# Reading a nanobody interface on a Paenibacillus phage head-tail adapter protein

The surface this nanobody covers on its target, a phage head-tail adapter protein from Paenibacillus, consists mostly of strands and neighboring loops. The structures and binding effects described here, however plausible, are computed and not measured.

Target sequence: MRLNHLITLIGTTSDSNAMGDAILNLAQRETHAARNSVRQSEMYQAVGSGLKPEIMFTVRETEYAGETKLKYEGKTYQIIRSYQRPDRMTELICTGLVNGGI

Starting nanobody: DVQLVESGGGLVQAGGSLRVSCAASGRISRNYVMGWFRQAPGKEREFVAAINLGLGSTYYADSVKGRFTISRDSAKNTVYLQMNSLKPEDTAVYYCAATNIHLPLLLKREEGYDYWGQGTQVTVSS

Structure prediction before any mutation:
């Protein structure tokens, strides 16, 4: 498997200021990924969400920290579900967002 | 292959505080979300709170926002629910749950979670 695609993982992290208030930070991080078609079994599992899986990316498990979105070739995707594989890779099941969505 | 064990339930007076814990073991990692649900007698199980183990992002039901705080151990396999200003309506069995789903709408629904603990009883007396 070749990690020959570049994706940007997008997530929000939590922190606290000196007053104890929650602070939400936007984090973006590029990483290498493989790109694949979504398996049929994932199509059935996603029916209840109203979102249709369109694409799968595979990254090294150390590169994924629970981000909810990613960018690939100028398009933003919602990450529906992640799977950690025994070979230390993580699969990201994604659906596309419309142009201009974040 | 993920096991969840709740602890810390008990009897407390209204207005009091209680902290429940969920220890996770097995094949759990930072790409999981862990959450709390509760079920009062004769009612359906309802969402309480969830935390993304990797990013630390939190989610709360409106009925507990401002009173309950979900947190995680820095070593990552335990989550806590700090419950303050408890009301008799908070009386329920509290269940820990885990999922590898990341959609916010599904994180507030029991159908979004694959792994469940056996629950811990919280009783708030008037």
């Amino acid at each position: 498997m070749r990690l020959n695609h570049l994706i940007t993982l997008i997530g929000t992290t939590s922190d606290s200021n000196a007053m104890g208030d929650a602070i939400l930070n936007l984090a973006q991080r590029e990483t290498h990924a493989a790109r694949n078609s979504v398996r049929q079994s994932e199509m059935y599992q996603a029916v209840g969400s109203g979102l249709k899986p369109e694409i799968m990316f595979t990254v090294r498990e150390t590169e994924y920290a629970g981000e909810t979105k990613l960018k690939y070739e100028g398009k933003t995707y919602q990450i529906i579900r992640s799977y950690q594989r025994p070979d230390r890779m993580t699969e990201l099941i994604c659906t596309g967002l419309v142009n201009g969505g974040i | 292959d993920v096991q969840l064990v709740e602890s810390g339930g008990g009897l407390v007076q209204a207005g009091g505080s209680l902290r429940v814990s969920c220890a996770a073991s097995g094949r759990i990692s930072r790409n999981y979300v862990m959450g709390w649900f509760r079920q009062a007698p004769g009612k359906e199980r309802e969402f309480v709170a969830a935390i993304n183990l990797g990013l630390g992002s939190t989610y709360y039901a409106d009925s507990v926002k401002g009173r309950f705080t979900i947190s995680r151990d820095s070593a990552k396999n335990t989550v806590y629910l700090q419950m303050n200003s408890l009301k008799p309506e908070d009386t329920a069995v509290y269940y820990c749950a885990a999922t590898n789903i990341h959609l916010p709408l599904l994180l507030k629904r029991e159908e979004g979670y694959d792994y469940w603990g056996q629950g811990t009883q919280v009783t708030v007396s008037s």

Numbering runs sequentially along each chain. Mutations are always in the binder, and each mutant is built from and compared with the working design, the best so far.

## G54L and L55I

In CDR2, Gly54 grazes target Ala65. Leu55 packs against target Gly11 and Ala65 through Glu67, and forms a backbone hydrogen bond with Ala65. Is binding predicted to be tighter or looser after G54L and L55I?

Result: Much looser. The mutant has no reliable pose. A side chain replacing glycine, or isoleucine's branch near the backbone, could distort this loop.

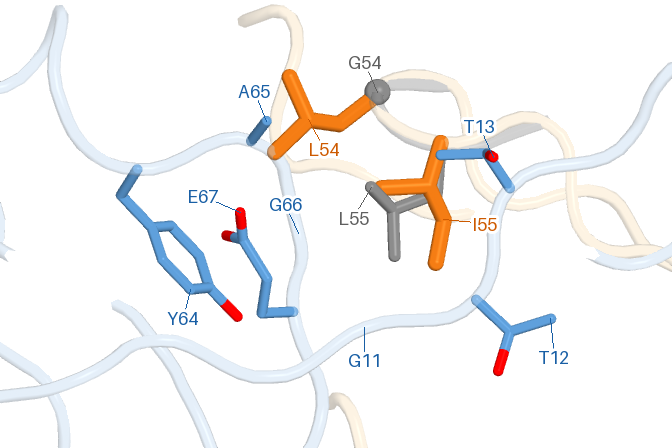
G54L and L55I are overlaid on the earlier pose near target Gly11 and Ala65, with old side chains gray, new ones orange and target residues blue. The close-ups each come from a single predicted structure, whose polar contacts are dashed; a bond that most other predictions lack is treated as absent in the text.

## R30Y and N100G

Arg30 in CDR1 rests on target Ala65, while Asn100 in CDR3 hydrogen-bonds to target Arg81 and Ser82. Do R30Y and N100G make a better, worse or equivalent predicted binder?

Result: A worse binder. Tyr30 bonds to the backbone of target Thr62. Gly100 keeps backbone bonding to Ser82 but loses Arg81, so the missing amide may be costly.

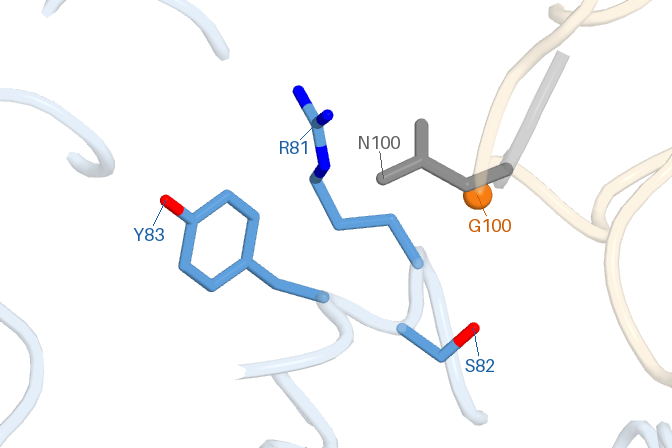
N100G is shown beside target Arg81, Ser82 and Tyr83.

## S29G and S57T

Ser29 in CDR1 hydrogen-bonds to target Gln84, and Ser57 in CDR2 to the backbone of target Thr12. Would the S29G/S57T mutant be preferred over the working design?

Result: Yes, it is predicted to bind better and becomes the working design. Thr57 preserves the hydroxyl and its bond. Gly29 gives up its bond, but binder Asn31 now bonds to Gln84, and binder Arg27 forms a salt bridge with target Glu61. Glycine may let CDR1 settle closer, though neither mutation is tested alone.

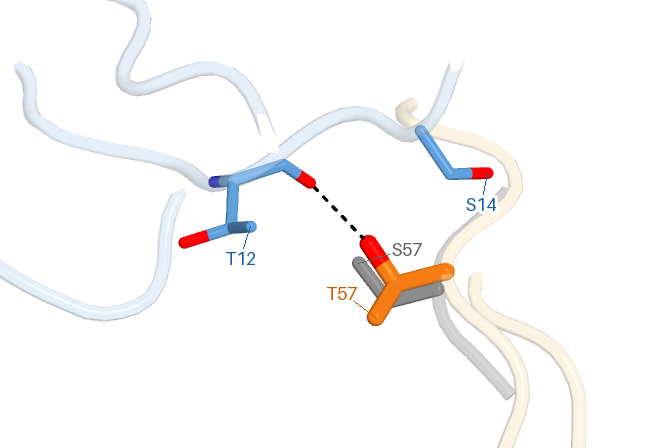
S57T is shown with target Thr12 and Ser14.

## Y32W and I101Y

Tyr32 in CDR1 brushes target Gln84, and Ile101 in CDR3 packs on target Arg81. What is the predicted effect of Y32W and I101Y?

Result: Negative, and strongly so. Tyr101 adds packing on target Ile80, but Trp32 finds no steady partner, and binder Asn31 loses bonds to target Ser82 and Gln84. Together, the larger rings may displace CDR1.

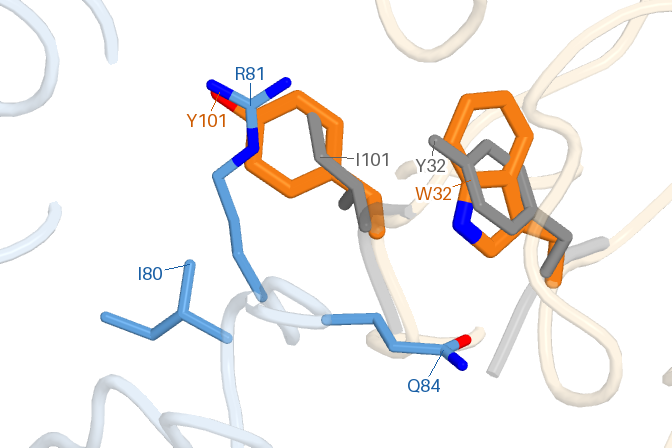
I101Y and Y32W appear with target Ile80, Arg81 and Gln84.

## R27K and R30L

In CDR1, Arg27 pairs with target Glu61 but lies near the like-charged target Arg88. Arg30 rests on target Ala65. Do R27K and R30L weaken the predicted interaction?

Result: No, it is essentially unaffected, and the working design stays. Both new residues only skim the target, while binder Thr58 gains a backbone bond to target Ser14. Neither arginine seems essential.

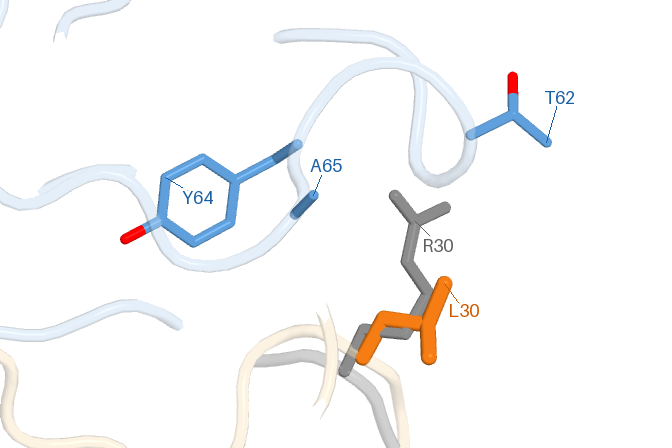
R30L is shown near target Thr62, Tyr64 and Ala65.

## R30T and Y32V

Arg30 and Tyr32 flank binder Asn31, touching target Ala65 and, faintly, Gln84. Should we expect tighter or looser binding after R30T and Y32V?

Result: Far looser. Thr30 bonds to Gln84 and Val32 has no lasting contact. Asn31 turns toward target Tyr64 and Ala65, abandoning its bonds to Ser82 and Gln84, a likely source of the loss.

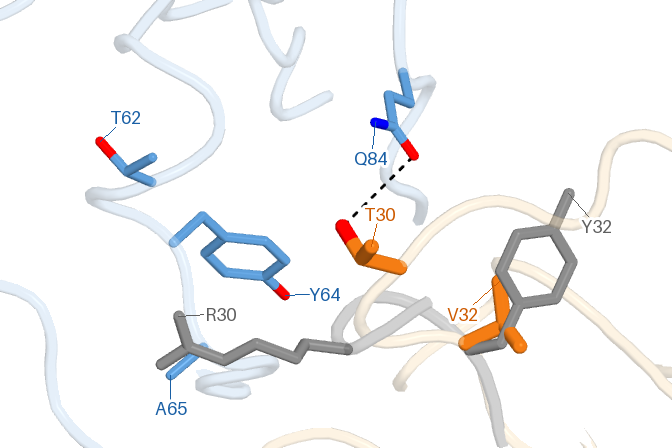
R30T and Y32V appear with target Thr62, Ala65 and Gln84.

## G29Q and H102Y

Gly29 barely meets target Gln84. His102 in CDR3 hydrogen-bonds to target Tyr64 and Ser82 and pairs backbones with Ile80. Evaluate G29Q with H102Y: is the modelled binder better, worse or equivalent?

Result: Much worse. Gln29 bonds to Gln84. Tyr102 packs widely but loses the Tyr64 bond, and binder Asn31 loses its Ser82 bonds. Histidine's compact, polar ring probably suits this spot better, although Gln29 may contribute.

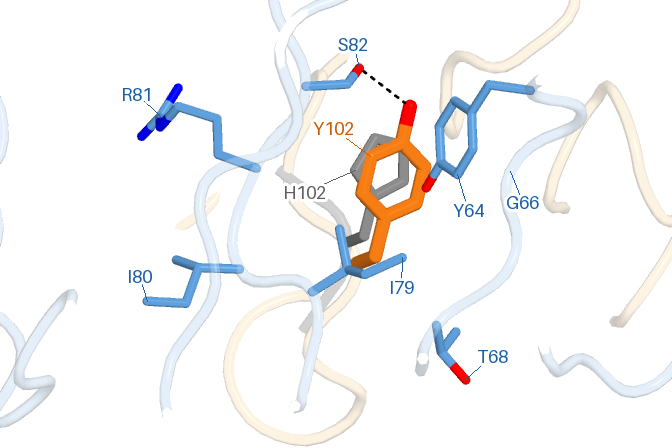
H102Y is shown among target Tyr64, Ile80 and Ser82.

## Y32Q and N52Y

Tyr32 lightly touches target Gln84, and Asn52 in CDR2 bonds to the backbone of target Gly66. Would predictions prefer the Y32Q/N52Y mutant?

Result: No, they favor the working design by far. No credible pose emerges. Tyrosine may be too long for asparagine's place, but the mutations cannot be separated.

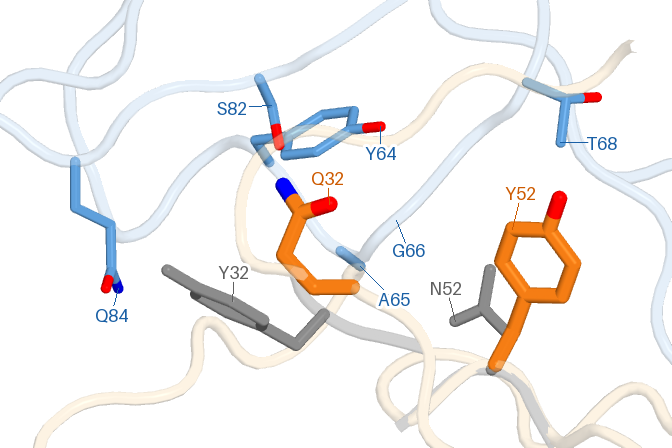
N52Y and Y32Q are laid onto the earlier pose near target Gly66 and Gln84.

## L55W and N100E

Leu55 lies between target Gly11, Thr13 and the Ala65 loop, while Asn100 holds target Arg81 and Ser82. What effect are L55W and N100E predicted to have?

Result: Strongly negative. Trp55 leaves that loop for target Thr12 and Ala27. Glu100, despite its charge, forms no salt bridge with Arg81 and reaches toward Tyr83 and Gln84. Both side chains seem too long for the original contacts.

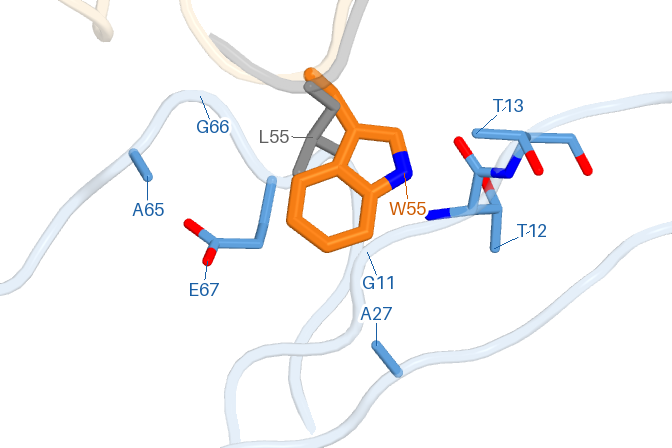
L55W is shown with target Gly11, Thr13, Ala27 and Ala65.

## R30L and G54Y

Arg30 packs on target Ala65, which Gly54 also grazes. Are R30L and G54Y expected to weaken the interaction?

Result: Yes, severely, leaving no dependable pose. Since Leu30 is tolerated alongside R27K, suspicion falls on the bulky ring at 54.

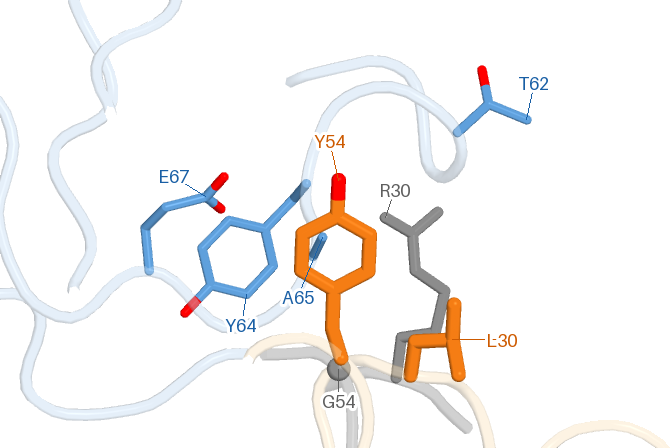
R30L and G54Y appear near target Tyr64, Ala65 and Glu67.

## R30Q and N100F

Arg30 touches target Ala65, and Asn100 bonds to target Arg81 and Ser82. Is modelled binding tighter or looser after R30Q and N100F?

Result: Much looser, and the pose shifts. Gln30 keeps Ala65 and bonds to the backbone of target Thr62. Phe100 slides onto target Tyr83 and Gln84, shedding the position's hydrogen bonds, which suggests that nonpolar packing cannot replace them.

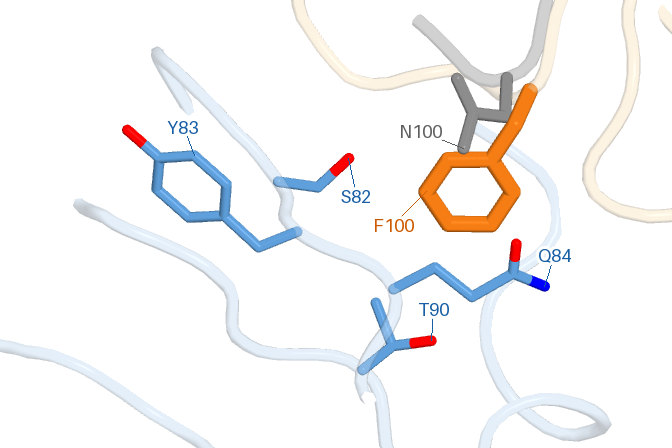
N100F is shown near target Ser82, Tyr83 and Gln84, with the old binder laid onto the new pose.

## N31S and L55F

Asn31 packs on target Tyr64 and bonds to Ser82 and Gln84. Leu55 pairs backbones with target Ala65. Do N31S and L55F give a better, worse or equivalent predicted binder?

Result: A worse one. The shorter Ser31 retains only Tyr64 packing and its backbone bond to Ser82. Phe55 still packs but loses the Ala65 bond, and binder Asn100 releases target Arg81. Either mutation could be responsible.

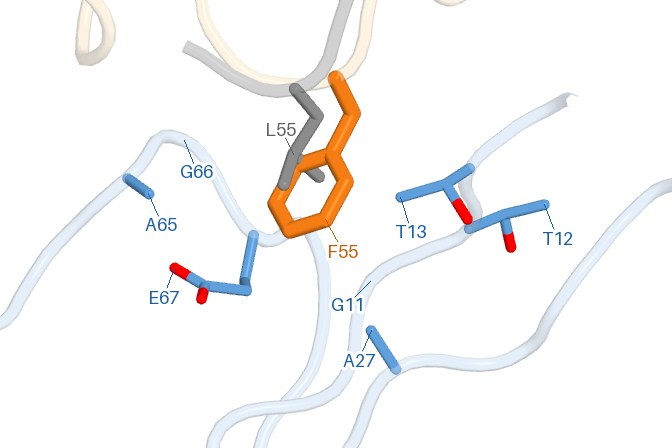
L55F is shown among target Gly11, Thr13, Ala65 and Glu67.

## R27D and N31Y

Arg27 forms a salt bridge with target Glu61, and Asn31 links target Ser82 and Gln84. Would the R27D/N31Y mutant be preferred?

Result: No, the working design is predicted to bind better. Asp27 makes no steady contact, perhaps repelled by Glu61. Tyr31 reaches target Thr90 but forfeits the Ser82 and Gln84 bonds, probably a poor trade.

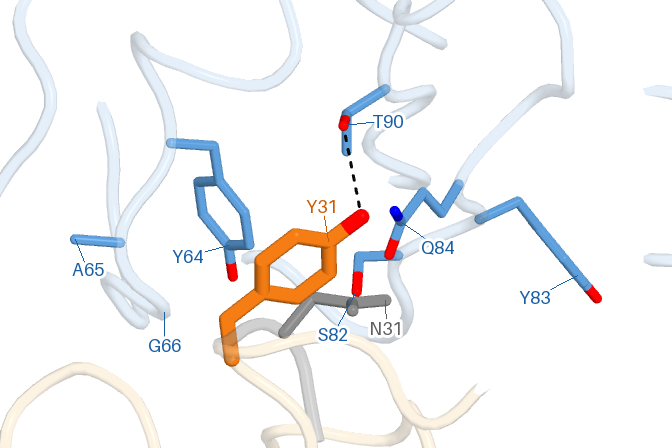
N31Y is shown with target Tyr64, Ser82, Gln84 and Thr90.

## I101Y and P104E

In CDR3, Ile101 packs on target Arg81, and Pro104 brushes target Gln78. What is the predicted effect of I101Y and P104E?

Result: Positive, so this becomes the working design. Tyr101 packs on target Ile80 and Arg81 and hydrogen-bonds to Arg81, plausibly benefiting from both ring and hydroxyl. Glu104 has no steady contact. Because I101Y fares poorly with Y32W, context matters, and tyrosine cannot take sole credit.

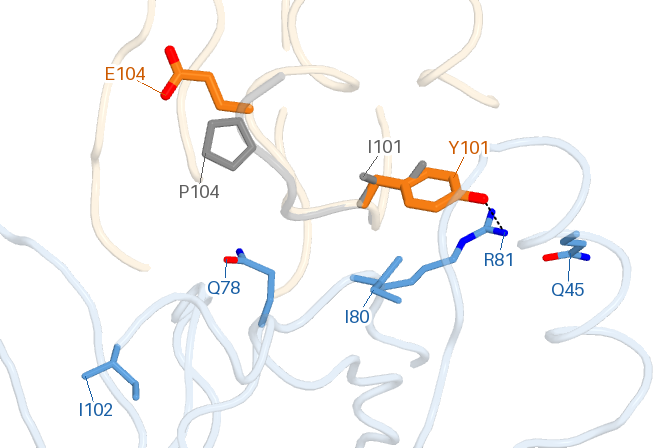
I101Y and P104E appear with target Gln78, Ile80 and Arg81.

## N100M and L103E

Asn100 bonds to target Arg81 and Ser82, and Leu103 in CDR3 packs on target Leu51, Gln78 and Ile80. Do N100M and L103E weaken modelled binding?

Result: Yes, greatly. Met100 loses Arg81, Glu103 keeps only Leu51, and binder Leu55 detaches from target Ala65. The mutant puts a nonpolar group in a polar site and a charge on a largely hydrophobic patch, both likely penalties.

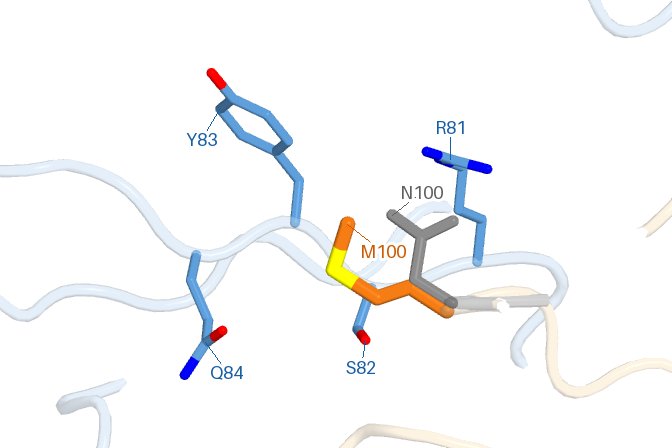
N100M is shown beside target Arg81, Ser82 and Tyr83.

## Y32W and K108R

Tyr32 grazes target Gln84, while Lys108 in CDR3 has no regular partner. Is predicted binding tighter or looser after Y32W and K108R?

Result: Neither, really, and the working design stays. Neither new residue holds the target. Binder Asn31 gains contacts around target Tyr64, while binder Arg27 loses its salt bridge. Trp32 and Tyr101 coexist here, so ring size alone cannot explain their earlier poor showing; Glu104 or Arg108 may alter the context.

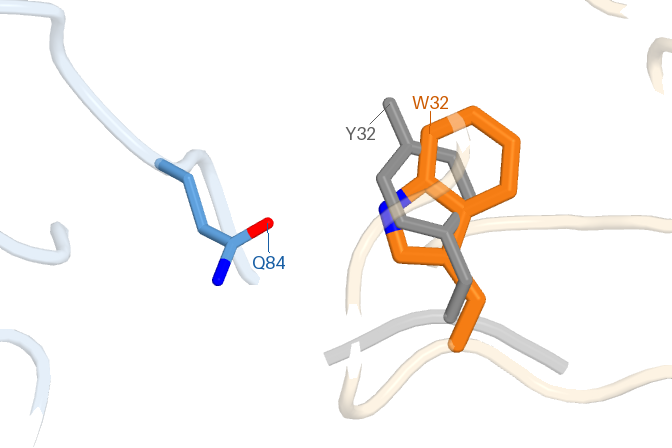
Y32W is shown near target Gln84.

## L105E and E110P

Leu105 and Glu110 in CDR3 make no lasting target contact. Evaluate L105E with E110P: is the expected binder better, worse or equivalent?

Result: Equivalent, so neither mutation is kept. Glu105 just brushes target Leu51 and Pro110 stays clear, consistent with both lying outside the core interface.

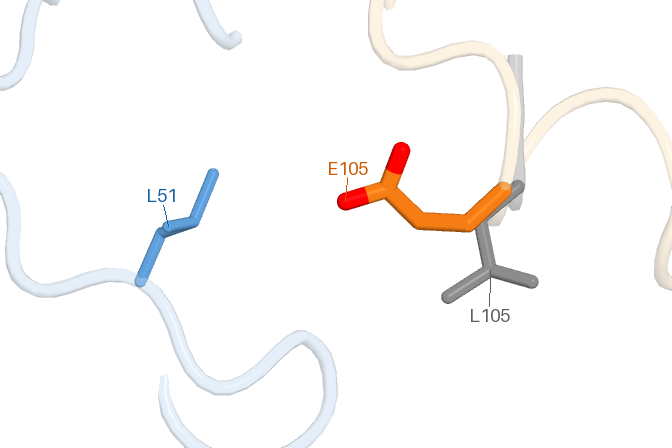
L105E is shown near target Leu51.

## R30Y and G54R

Arg30 leans on target Ala65, with Gly54 close by. Would the R30Y/G54R mutant be preferred for engaging the target?

Result: No, it is predicted to bind far worse, with no trustworthy pose. Tyr30 allows a pose alongside N100G, whereas every replacement of Gly54 accompanies its loss. That position probably needs glycine's small size or backbone freedom.

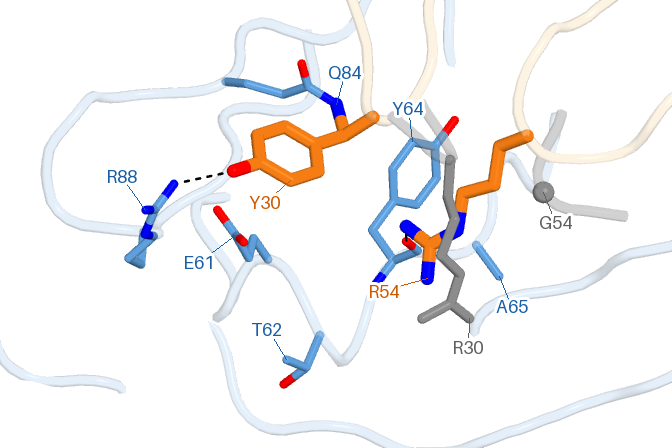
R30Y and G54R appear near target Thr62, Tyr64 and Ala65.

## The final design

The best design carries S29G, S57T, I101Y and P104E. It is predicted to bind far better than the start, with moderate confidence in the modelled interface.

Final sequence: DVQLVESGGGLVQAGGSLRVSCAASGRIGRNYVMGWFRQAPGKEREFVAAINLGLGTTYYADSVKGRFTISRDSAKNTVYLQMNSLKPEDTAVYYCAATNYHLELLLKREEGYDYWGQGTQVTVSS

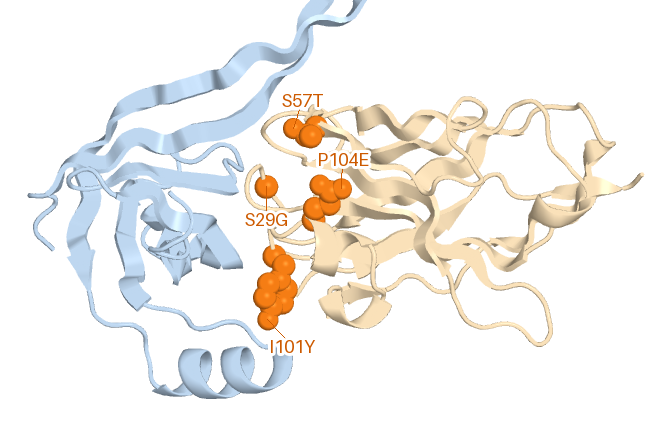
The final complex shows the target in pale blue, the binder in pale orange and the changed side chains as orange spheres.

## What this target wants

The predictions favor compact polar residues along target Ile80 to Gln84: binder Asn31, Asn100 and His102 converge on Ser82. Nearby, they favor Tyr101 against target Arg81 when paired with Glu104, and hydrophobic Leu103 against target Leu51 and Ile80. Binder Asp114, never varied, supplies a salt bridge to Arg81.

At the target's Ala65 loop, they favor binder Asn52, Gly54 and Leu55, with Thr57 offering a hydroxyl to target Thr12, a gain seen together with Gly29. Binder positions 27, 30, 105, 108 and 110 appear more tolerant.

Every mutation is tested in a pair, so individual blame remains an inference. Still, the predictions argue against side chains at 54, aromatics at 55, replacing Asn100, a charge at 103, and changes that pull Asn31 away from target Ser82.